The target was a fatty acid-binding protein 9-like sequence from Amniota, possibly a single domain of that protein, and the binder was a nanobody of 124 residues. All the structures and binding changes described here were predicted by computation, and none was observed in an experiment.

Target sequence: MVEPFLGTWKLVSSENFEDYMKELGVDTAARSVAGLQKPSITISADGDMVRITTESPLINTEICFKLGEEFDETTADNRKVESIVTLEGGSMIHTQKWLGKETTIKRKIVNGKMVVECTMNHIVSTRIYEKV

Starting nanobody: DVQLVESGGGLVQPGGSLRLSCAYSGSISLLDSMDWYRQAPGKERELVAGIDDFNRPKADSTNYADSVKGRFTISRDSAKNTVYLQMNSLKPEDTAVYYCNARSKPFGVELDYWGQGTQVTVSS

Structure prediction before any mutation:
């Protein structure tokens, strides 16, 4: 169930995000700017629709989806991807595919914090959010 | 980071044809568009042709300035990392330096890449 993820979350720690962005192909200038951001994420649900919004001073993004159903997404770093989000073993798994490439964003709740693990090829970034 | 290099310019008679190439390097997965611009002496740089939503997996969405419709064709070969401008039925008013341009806005950061340009001269 998505209930543990619902609410507003603020970034409190970030590891290896620069290398993750570099693996995605994000330009140097954009990586420098994005690395300084401490975004807030709001996750909500209405029936079988899930909404995730990400807010920071420079950009705001929003995705709306049904679990298990593919959807088109334009990412904060400007990729146009096909996405699917599933629940597996208490983790919310978001897979993005574009141009023959794939990245996975896993979200799980550990001791009341949302641990977000972003994986591209062999690069893993861990970002931790606290509920506000 | 993205780099662009144009080639294929030259001197051609009115009614002739040229194919311009724009070789690109770096990650293209973030690019919103790849466009050809031109600048004639004493004039402002103007859009000639473009590929919108360049980073989509779909077929290309192209656009053209009214002055070149039916004569110019923009295309790409992703295996060669190259965008082409096929210019047919060339006229003296097509004389200009032609530039390749790419744009993106990752994380709200505006990125604007230009090549060095290639000269096209249409003269008898």
């Amino acid at each position: 169930m998505v209930e543990p993820f619902l609410g507003t979350w603020k970034l409190v720690s970030s590891e290896n995000f620069e290398d993750y962005m570099k693996e995605l192909g994000v330009d140097t200038a954009a990586r420098s700017v994005a690395g300084l951001q401490k975004p807030s994420i709001t996750i909500s649900a209405d029936g079988d629709m899930v909404r995730i919004t990400t807010e920071s001073p420079l950009i705001n993004t929003e995705i709306c989806f049904k679990l298990g159903e593919e959807f088109d997404e334009t990412t904060a770093d400007n990729r146009k991807v096909e996405s699917i989000v599933t629940l597996e073993g208490g983790s919310m798994i978001h897979t993005q595919k574009w141009l023959g490439k794939e990245t996975t964003i896993k979200r799980k709740i550990v001791n009341g914090k949302m641990v977000v693990e972003c994986t591209m090829n062999h690069i893993v970034s861990t970002r931790i959010y606290e509920k506000v | 980071d993205v780099q662009l290099v144009e080639s294929g310019g030259g001197l051609v008679q009115p009614g002739g044809s040229l194919r311009l190439s724009c070789a690109y390097s770096g990650s293209i997965s973030l690019l919103d568009s790849m466009d050809w611009y031109r600048q004639a002496p004493g004039k402002e740089r103007e859009l000639v042709a473009g590929i919108d939503d360049f980073n989509r997996p779909k077929a290309d969405s192209t656009n053209y300035a009214d002055s070149v419709k039916g004569r110019f064709t923009i295309s790409r070969d992703s295996a060669k990392n190259t965008v082409y401008l096929q210019m047919n039925s060339l006229k003296p008013e097509d004389t200009a330096v032609y530039y390749c341009n790419a744009r993106s806005k990752p994380f709200g950061v505006e990125l604007d890449y230009w090549g060095q340009g290639t000269q096209v001269t249409v003269s008898s």

Residues are numbered sequentially along each chain, not by an antibody scheme. The site combined a helical region of the target, roughly Met21 to Ala34, with the loop and strand running from Ala76 to Lys80 and their neighbors. The nanobody's CDR3 placed Pro106, Phe107 and Val109 against a largely nonpolar surface, while its Asp32, Asn55 and Ser104 hydrogen-bonded to target Asn78. Each candidate was built from the best design so far, called the template, and compared with it. Edits always refer to the nanobody.

The first candidate, I28V+R56Y+R103E, was neither favored nor disfavored by the calculation. Binder positions 28 in CDR1 and 103 in CDR3 had no steady contact with the target before or after. In CDR2, Tyr56 lay against target Lys80 as the arginine had. A similar interface fitted a similar result, and the starting design remained the template.

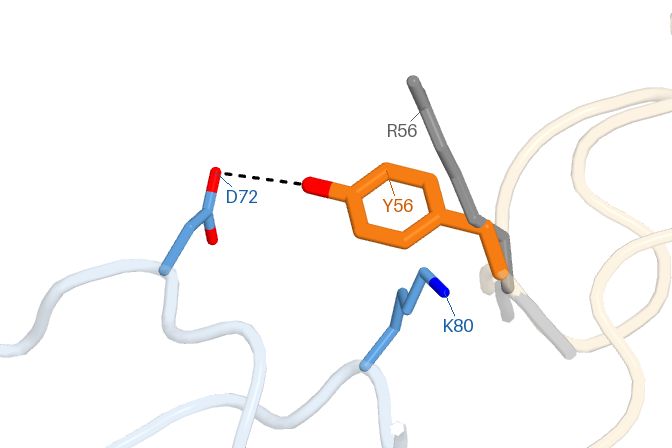
R56Y near target Asp72 and Lys80, with the old side chain in gray, the new one in orange and target residues in blue. The close-ups each come from a single predicted structure, whose polar contacts are dashed; the description keeps to bonds found in a majority of the models.

D32T+R56Y was disfavored. Tyr56 added a hydrogen bond to target Asp72, but the shorter, neutral Thr32 in CDR1 scarcely reached target Asn78. The bonds from binder Asn55 and Ser104 to that asparagine disappeared too. Since Tyr56 had been tolerated before, the likelier cause was the loss of this polar network.

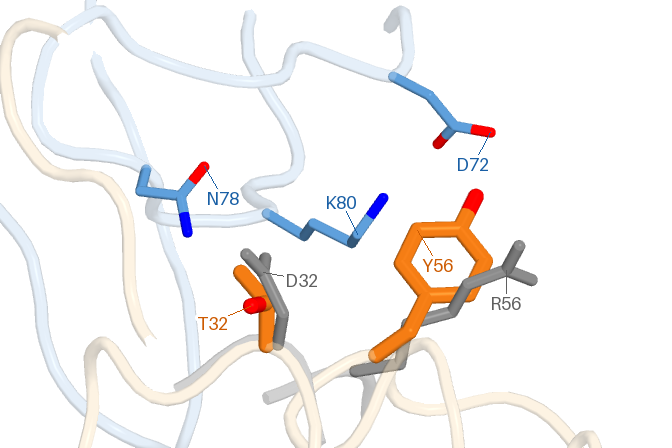
D32T+R56Y with target Asp72, Asn78 and Lys80.

The calculation favored S29Y+N55A. Ser29 in CDR1 had only grazed the target, whereas Tyr29 hydrogen-bonded to the backbone of target Leu24 and packed against Leu24, Arg79, Trp98, Leu99 and Lys101. An aromatic ring suits such a patch, since even arginine and lysine offer long nonpolar stems. Ala55 gave up the asparagine's contacts with target Asn78 and Lys80. The new packing probably outweighed that loss, though the edits were not tested apart. This candidate became the template.

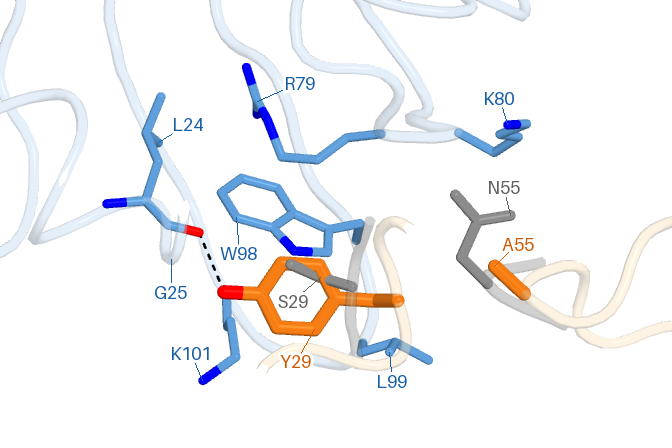
S29Y+N55A with target Leu24, Arg79, Lys80, Trp98, Leu99 and Lys101.

Y29F+L30F+L111Y came out strongly disfavored. Phe29 kept part of the tyrosine's packing but lost target Leu24 and Lys101. Phe30 retained a backbone hydrogen bond to target Asn78 and leaned on that residue instead of Arg79. In CDR3, Tyr111 gained a hydrogen bond to target Asp27, while binder Asp1 and Ser27 lost contacts nearby. The larger side chains may have unsettled the fit, but no single edit could be blamed.

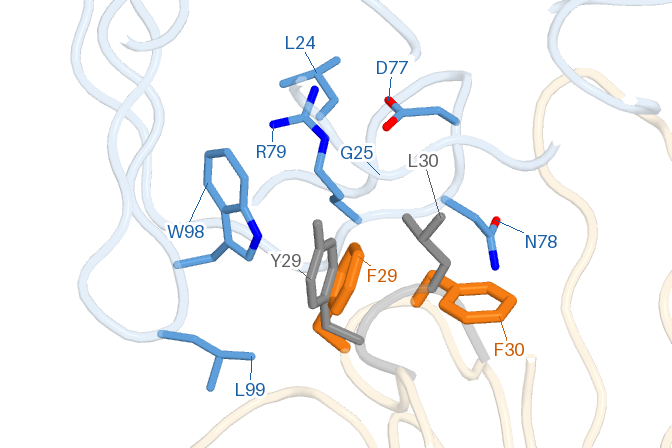
Y29F+L30F with target Leu24, Asn78, Arg79, Trp98 and Leu99.

With R56Y+L111V, the calculation disfavored the candidate. Tyr56 again replaced arginine against target Lys80, and the shorter Val111 nearly lost touch with target Asp27. The pair thus seemed to give up a little packing and add nothing, and the template stood.

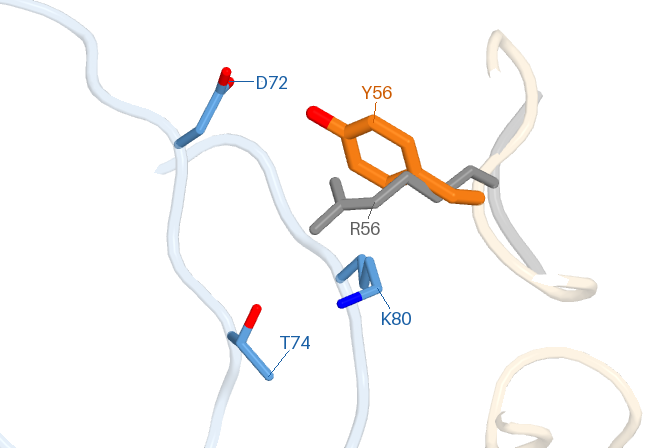
R56Y with target Asp72, Thr74 and Lys80.

R56K+S104N+F107N was heavily disfavored, and the complex could not be modelled reliably. In the template, Arg56 touched target Lys80 and Ser104 bonded to target Asn78. Phe107 filled a pocket formed by target Met21, Val26, Ala34, Ile59, Ala76 and Asp77, pairing its backbone with that of Ala76. A small polar asparagine would suit that mostly greasy pocket poorly, a plausible explanation that no new contacts could confirm.

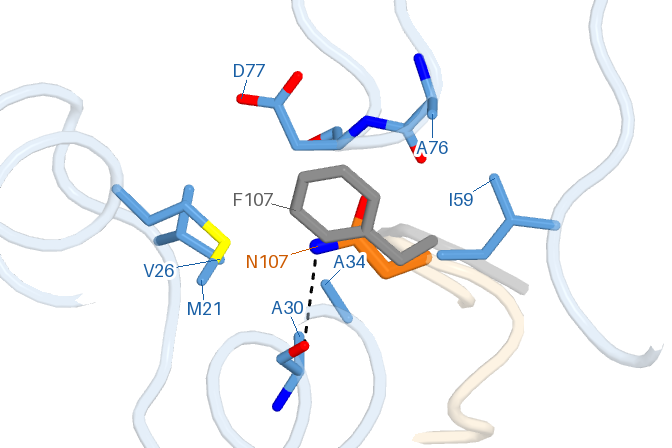
F107N with target Met21, Val26, Ala34, Ile59, Ala76 and Asp77.

The calculation also strongly disfavored S27R+F107W+V109K, which yielded no trustworthy binding geometry. Binder Ser27 had sat against target Gly25 and bonded to its backbone, and Val109 had rested on target Ala30 and Val33. The edits put long, charged side chains at both places and enlarged the ring in the pocket. Crowding or burial of charge might have been responsible.

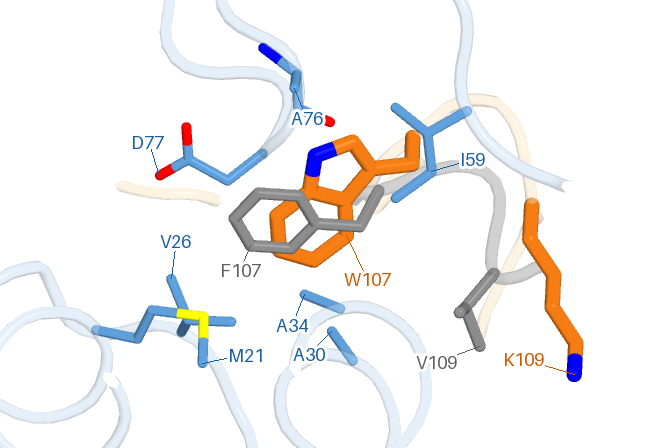
F107W+V109K with target Met21, Val26, Ala30, Ala34, Ile59 and Ala76.

D32T+F107W was disfavored by a wide margin. Trp107 reached the same pocket residues as phenylalanine and kept the backbone bond, so its contacts did not explain the drop. Thr32 lost both the hydrogen bond to target Asn78 and a salt bridge that Asp32 made with target Lys80 in this template. Binder Ser104 again let go of Asn78. This repeated the earlier pattern with threonine, although a cost from the larger ring could not be excluded.

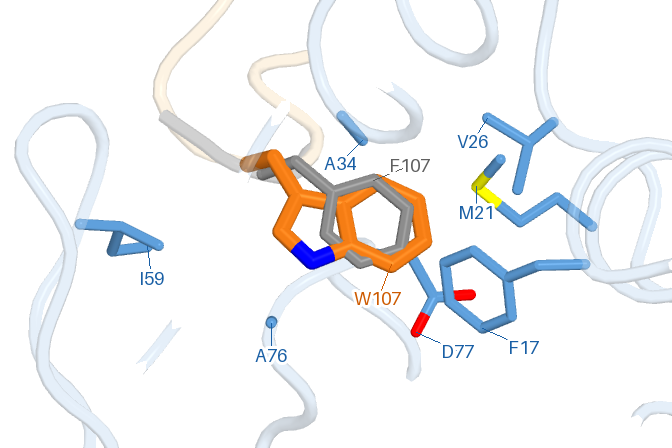
F107W with target Phe17, Met21, Val26, Ala34, Ile59, Ala76 and Asp77.

For L30R+S104D, the calculation disfavored the change. Arg30 reached much further than leucine, bonding to the target backbone at Leu24, Gly25 and Asp77 and forming a salt bridge with Asp77. It also brought its positive charge close to target Arg79. Asp104 kept the serine's bond to target Asn78. Repulsion, or the cost of stripping water from the new charges, may have outweighed the added bonds.

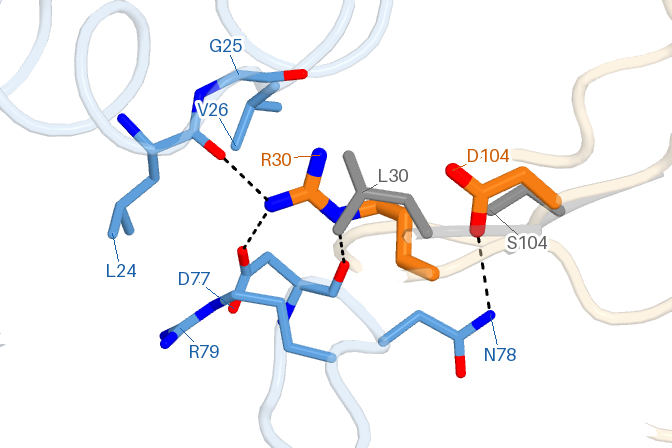
L30R+S104D with target Leu24, Gly25, Val26, Asp77, Asn78 and Arg79.

Y29H+S104Y+G108D was strongly disfavored. His29 preserved the bond to the target's Leu24 backbone, but its smaller, more polar ring packed only on Leu99. Tyr104 turned from target Asn78 to Asp27, and Asp108, like the glycine before it, only brushed target Leu58. The reduced packing at position 29 was one likely contributor, suggesting that the hydrogen bond alone was not enough.

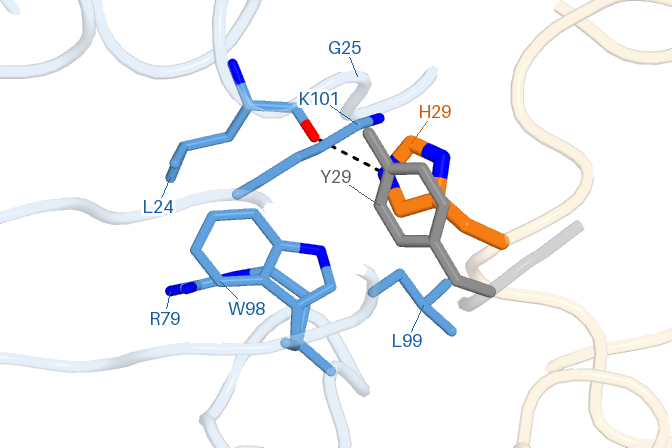
Y29H with target Leu24, Arg79, Trp98, Leu99 and Lys101.

The calculation came down heavily against D32I+F107L and gave no dependable model of the complex. Isoleucine could supply neither of Asp32's polar links to target Asn78 and Lys80. Leucine kept position 107 hydrophobic but lacked the broad, flat ring. Either loss might have sufficed.

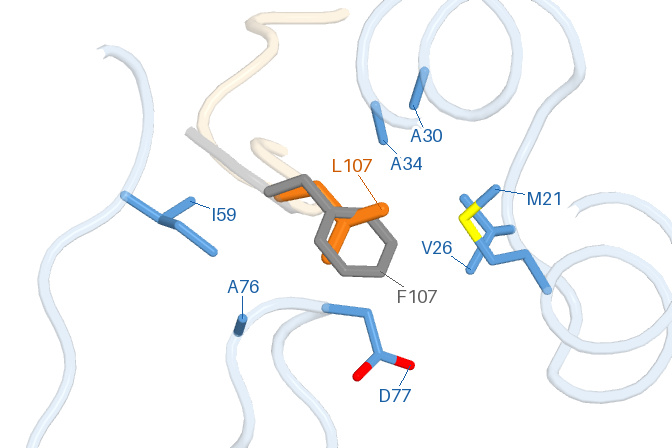
F107L with target Met21, Val26, Ala34, Ile59, Ala76 and Asp77.

K105L+F107I+G108E, all in CDR3, was likewise strongly disfavored. The nanobody shifted on the target, and Ile107 left the pocket, making only a glancing contact with target Asn78. Leu105 packed on target Lys80, where the lysine had merely skimmed Ala76 and Asn78, and Glu108 found no steady partner. Binder Tyr29 gained contacts while Asp1 lost some. The shift was consistent with Phe107 anchoring the whole arrangement.

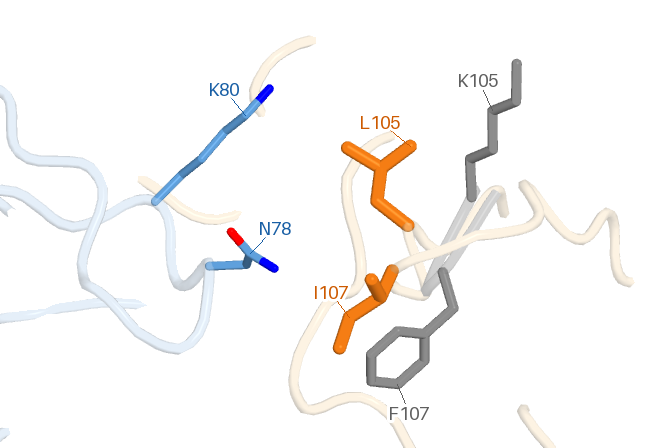
K105L+F107I with target Asn78 and Lys80, the old binder laid onto the new pose.

L30Q+R56Y+L111V was favored by the calculation. Gln30 kept the backbone bond to target Asn78, added hydrogen bonds to Asp77 and the Leu24 backbone, and packed among Val26, Asp77, Asn78 and Arg79. Tyr56 and Val111 lay against target Lys80 and Asp27, respectively, while binder Ser27, Tyr29 and Ser104 each lost a hydrogen bond. Because R56Y+L111V alone had been disfavored on the same template, the gain could be credited to L30Q. Glutamine apparently offered much of arginine's bonding without a charge beside target Arg79. All three edits passed into the new template.

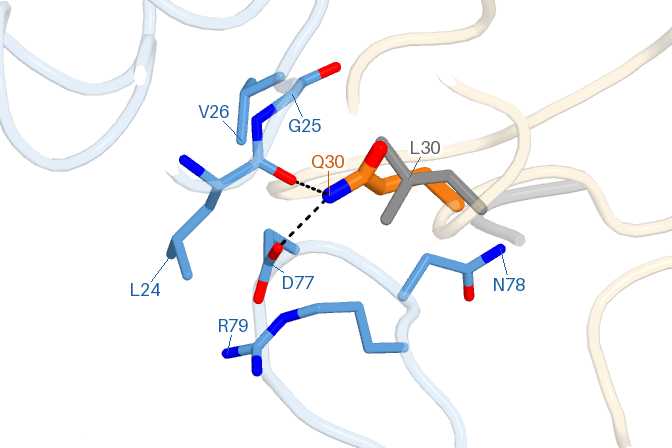
L30Q with target Leu24, Gly25, Val26, Asp77, Asn78 and Arg79.

The calculation strongly disfavored Y29F+Q30F. Phe29 still packed on target Trp98, Leu99 and Lys101, though no longer on Arg79. Phe30 lost the glutamine's bonds to target Leu24 and Asp77 and much of its packing, and the return of binder Ser104's bond to Asn78 did not make up for it. A nonpolar ring seemed a poor match for the polar groups around position 30.

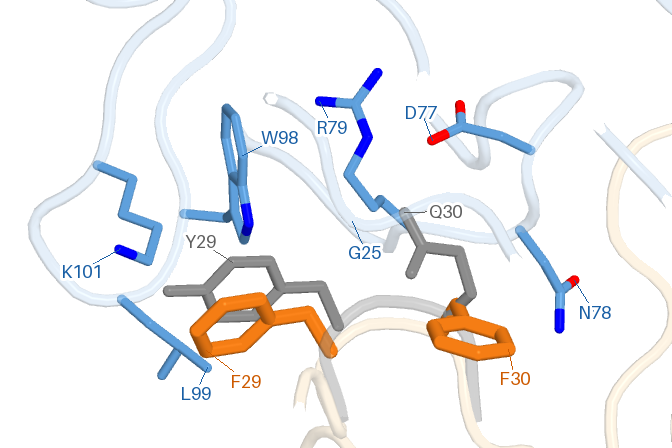
Y29F+Q30F with target Asp77, Asn78, Arg79, Trp98, Leu99 and Lys101.

Y29F+P57A+S104G was favored, and it became the template. With Gln30 retained, Phe29 covered target Arg79, Trp98, Leu99 and Lys101 just as tyrosine had. The hydroxyl therefore looked dispensable, which pointed to Phe30 as the likelier trouble in the earlier candidates containing Y29F. Position 57 in CDR2 had no steady contact as proline or alanine, and position 104 hardly met target Asn78 as serine or glycine. Binder Tyr56 gained packing on target Arg79, while Gln30 lost it and Phe107 lost target Ile59. These contacts did not clearly explain the gain, which may have involved altered loop flexibility.

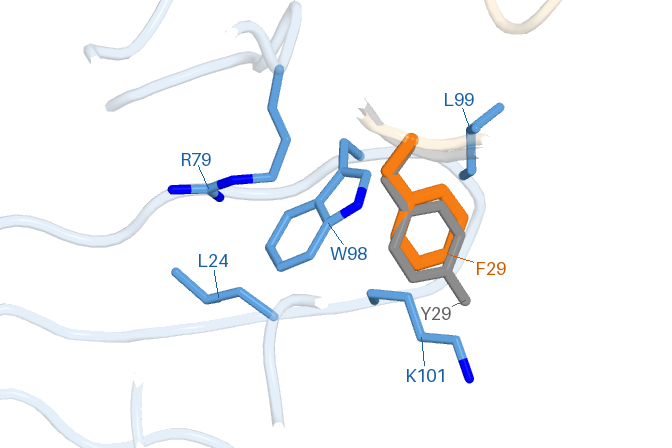
Y29F with target Leu24, Arg79, Trp98, Leu99 and Lys101.

F29I+G108R+Y113F was disfavored by a large margin. Ile29 held on to target Arg79 and Trp98 but lost Leu99 and Lys101. Arg108 made only faint contact with target Leu58 and Asn60. Phe113 in CDR3 packed on target Asp27 but lacked the hydroxyl that had bonded to it. Both the smaller footprint and the missing bond could have contributed.

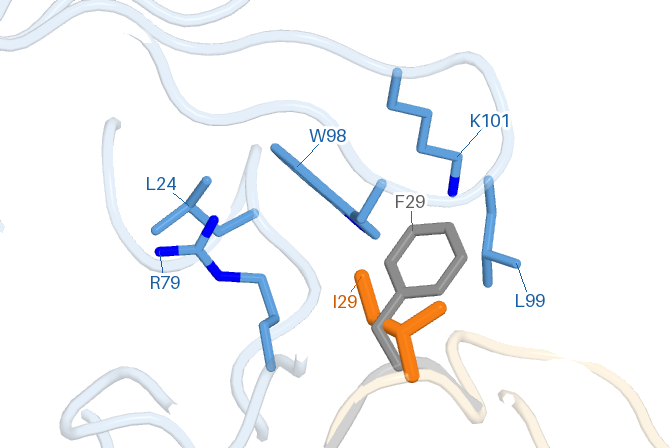
F29I with target Leu24, Arg79, Trp98, Leu99 and Lys101.

The best design overall was thus the template produced by Y29F+P57A+S104G. Relative to the start it carried S29F+L30Q+N55A+R56Y+P57A+S104G+L111V. The calculation strongly favored it over the starting nanobody and modelled its interface with confidence.

Final nanobody: DVQLVESGGGLVQPGGSLRLSCAYSGSIFQLDSMDWYRQAPGKERELVAGIDDFAYAKADSTNYADSVKGRFTISRDSAKNTVYLQMNSLKPEDTAVYYCNARGKPFGVEVDYWGQGTQVTVSS

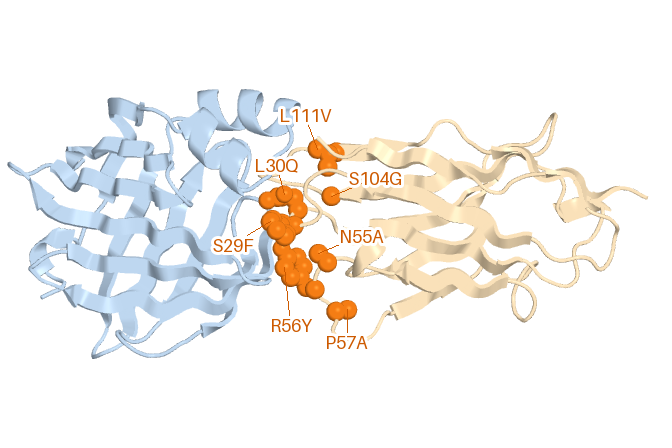
The whole final complex, with the target in pale blue, the nanobody in pale orange and the side chains that differ from the start as orange spheres.

Against this target, the predictions favored two aromatic anchors in the binder. One was Phe107, in the pocket around target Met21, Val26, Ala34 and Ala76, flanked by Pro106 and Val109. The other was phenylalanine or tyrosine at position 29, spread over target Arg79, Trp98, Leu99 and Lys101. They also favored polar partners for the target's 77–80 segment: a neutral Gln30 bonding to Asp77 and Asp32 bonding to Asn78. In the final model, binder Asp53 formed a salt bridge with target Lys80, Tyr56 packed alongside, and Tyr113 bonded to target Asp27. Positions 55, 57 and 104 tolerated small side chains.

The changes to avoid, by these predictions, were replacing Phe107 or Asp32, putting histidine or isoleucine at 29, putting phenylalanine or arginine at 30, and adding charge at 108 or 109. Each appeared only in disfavored candidates, though always alongside other edits, so the individual costs remained uncertain.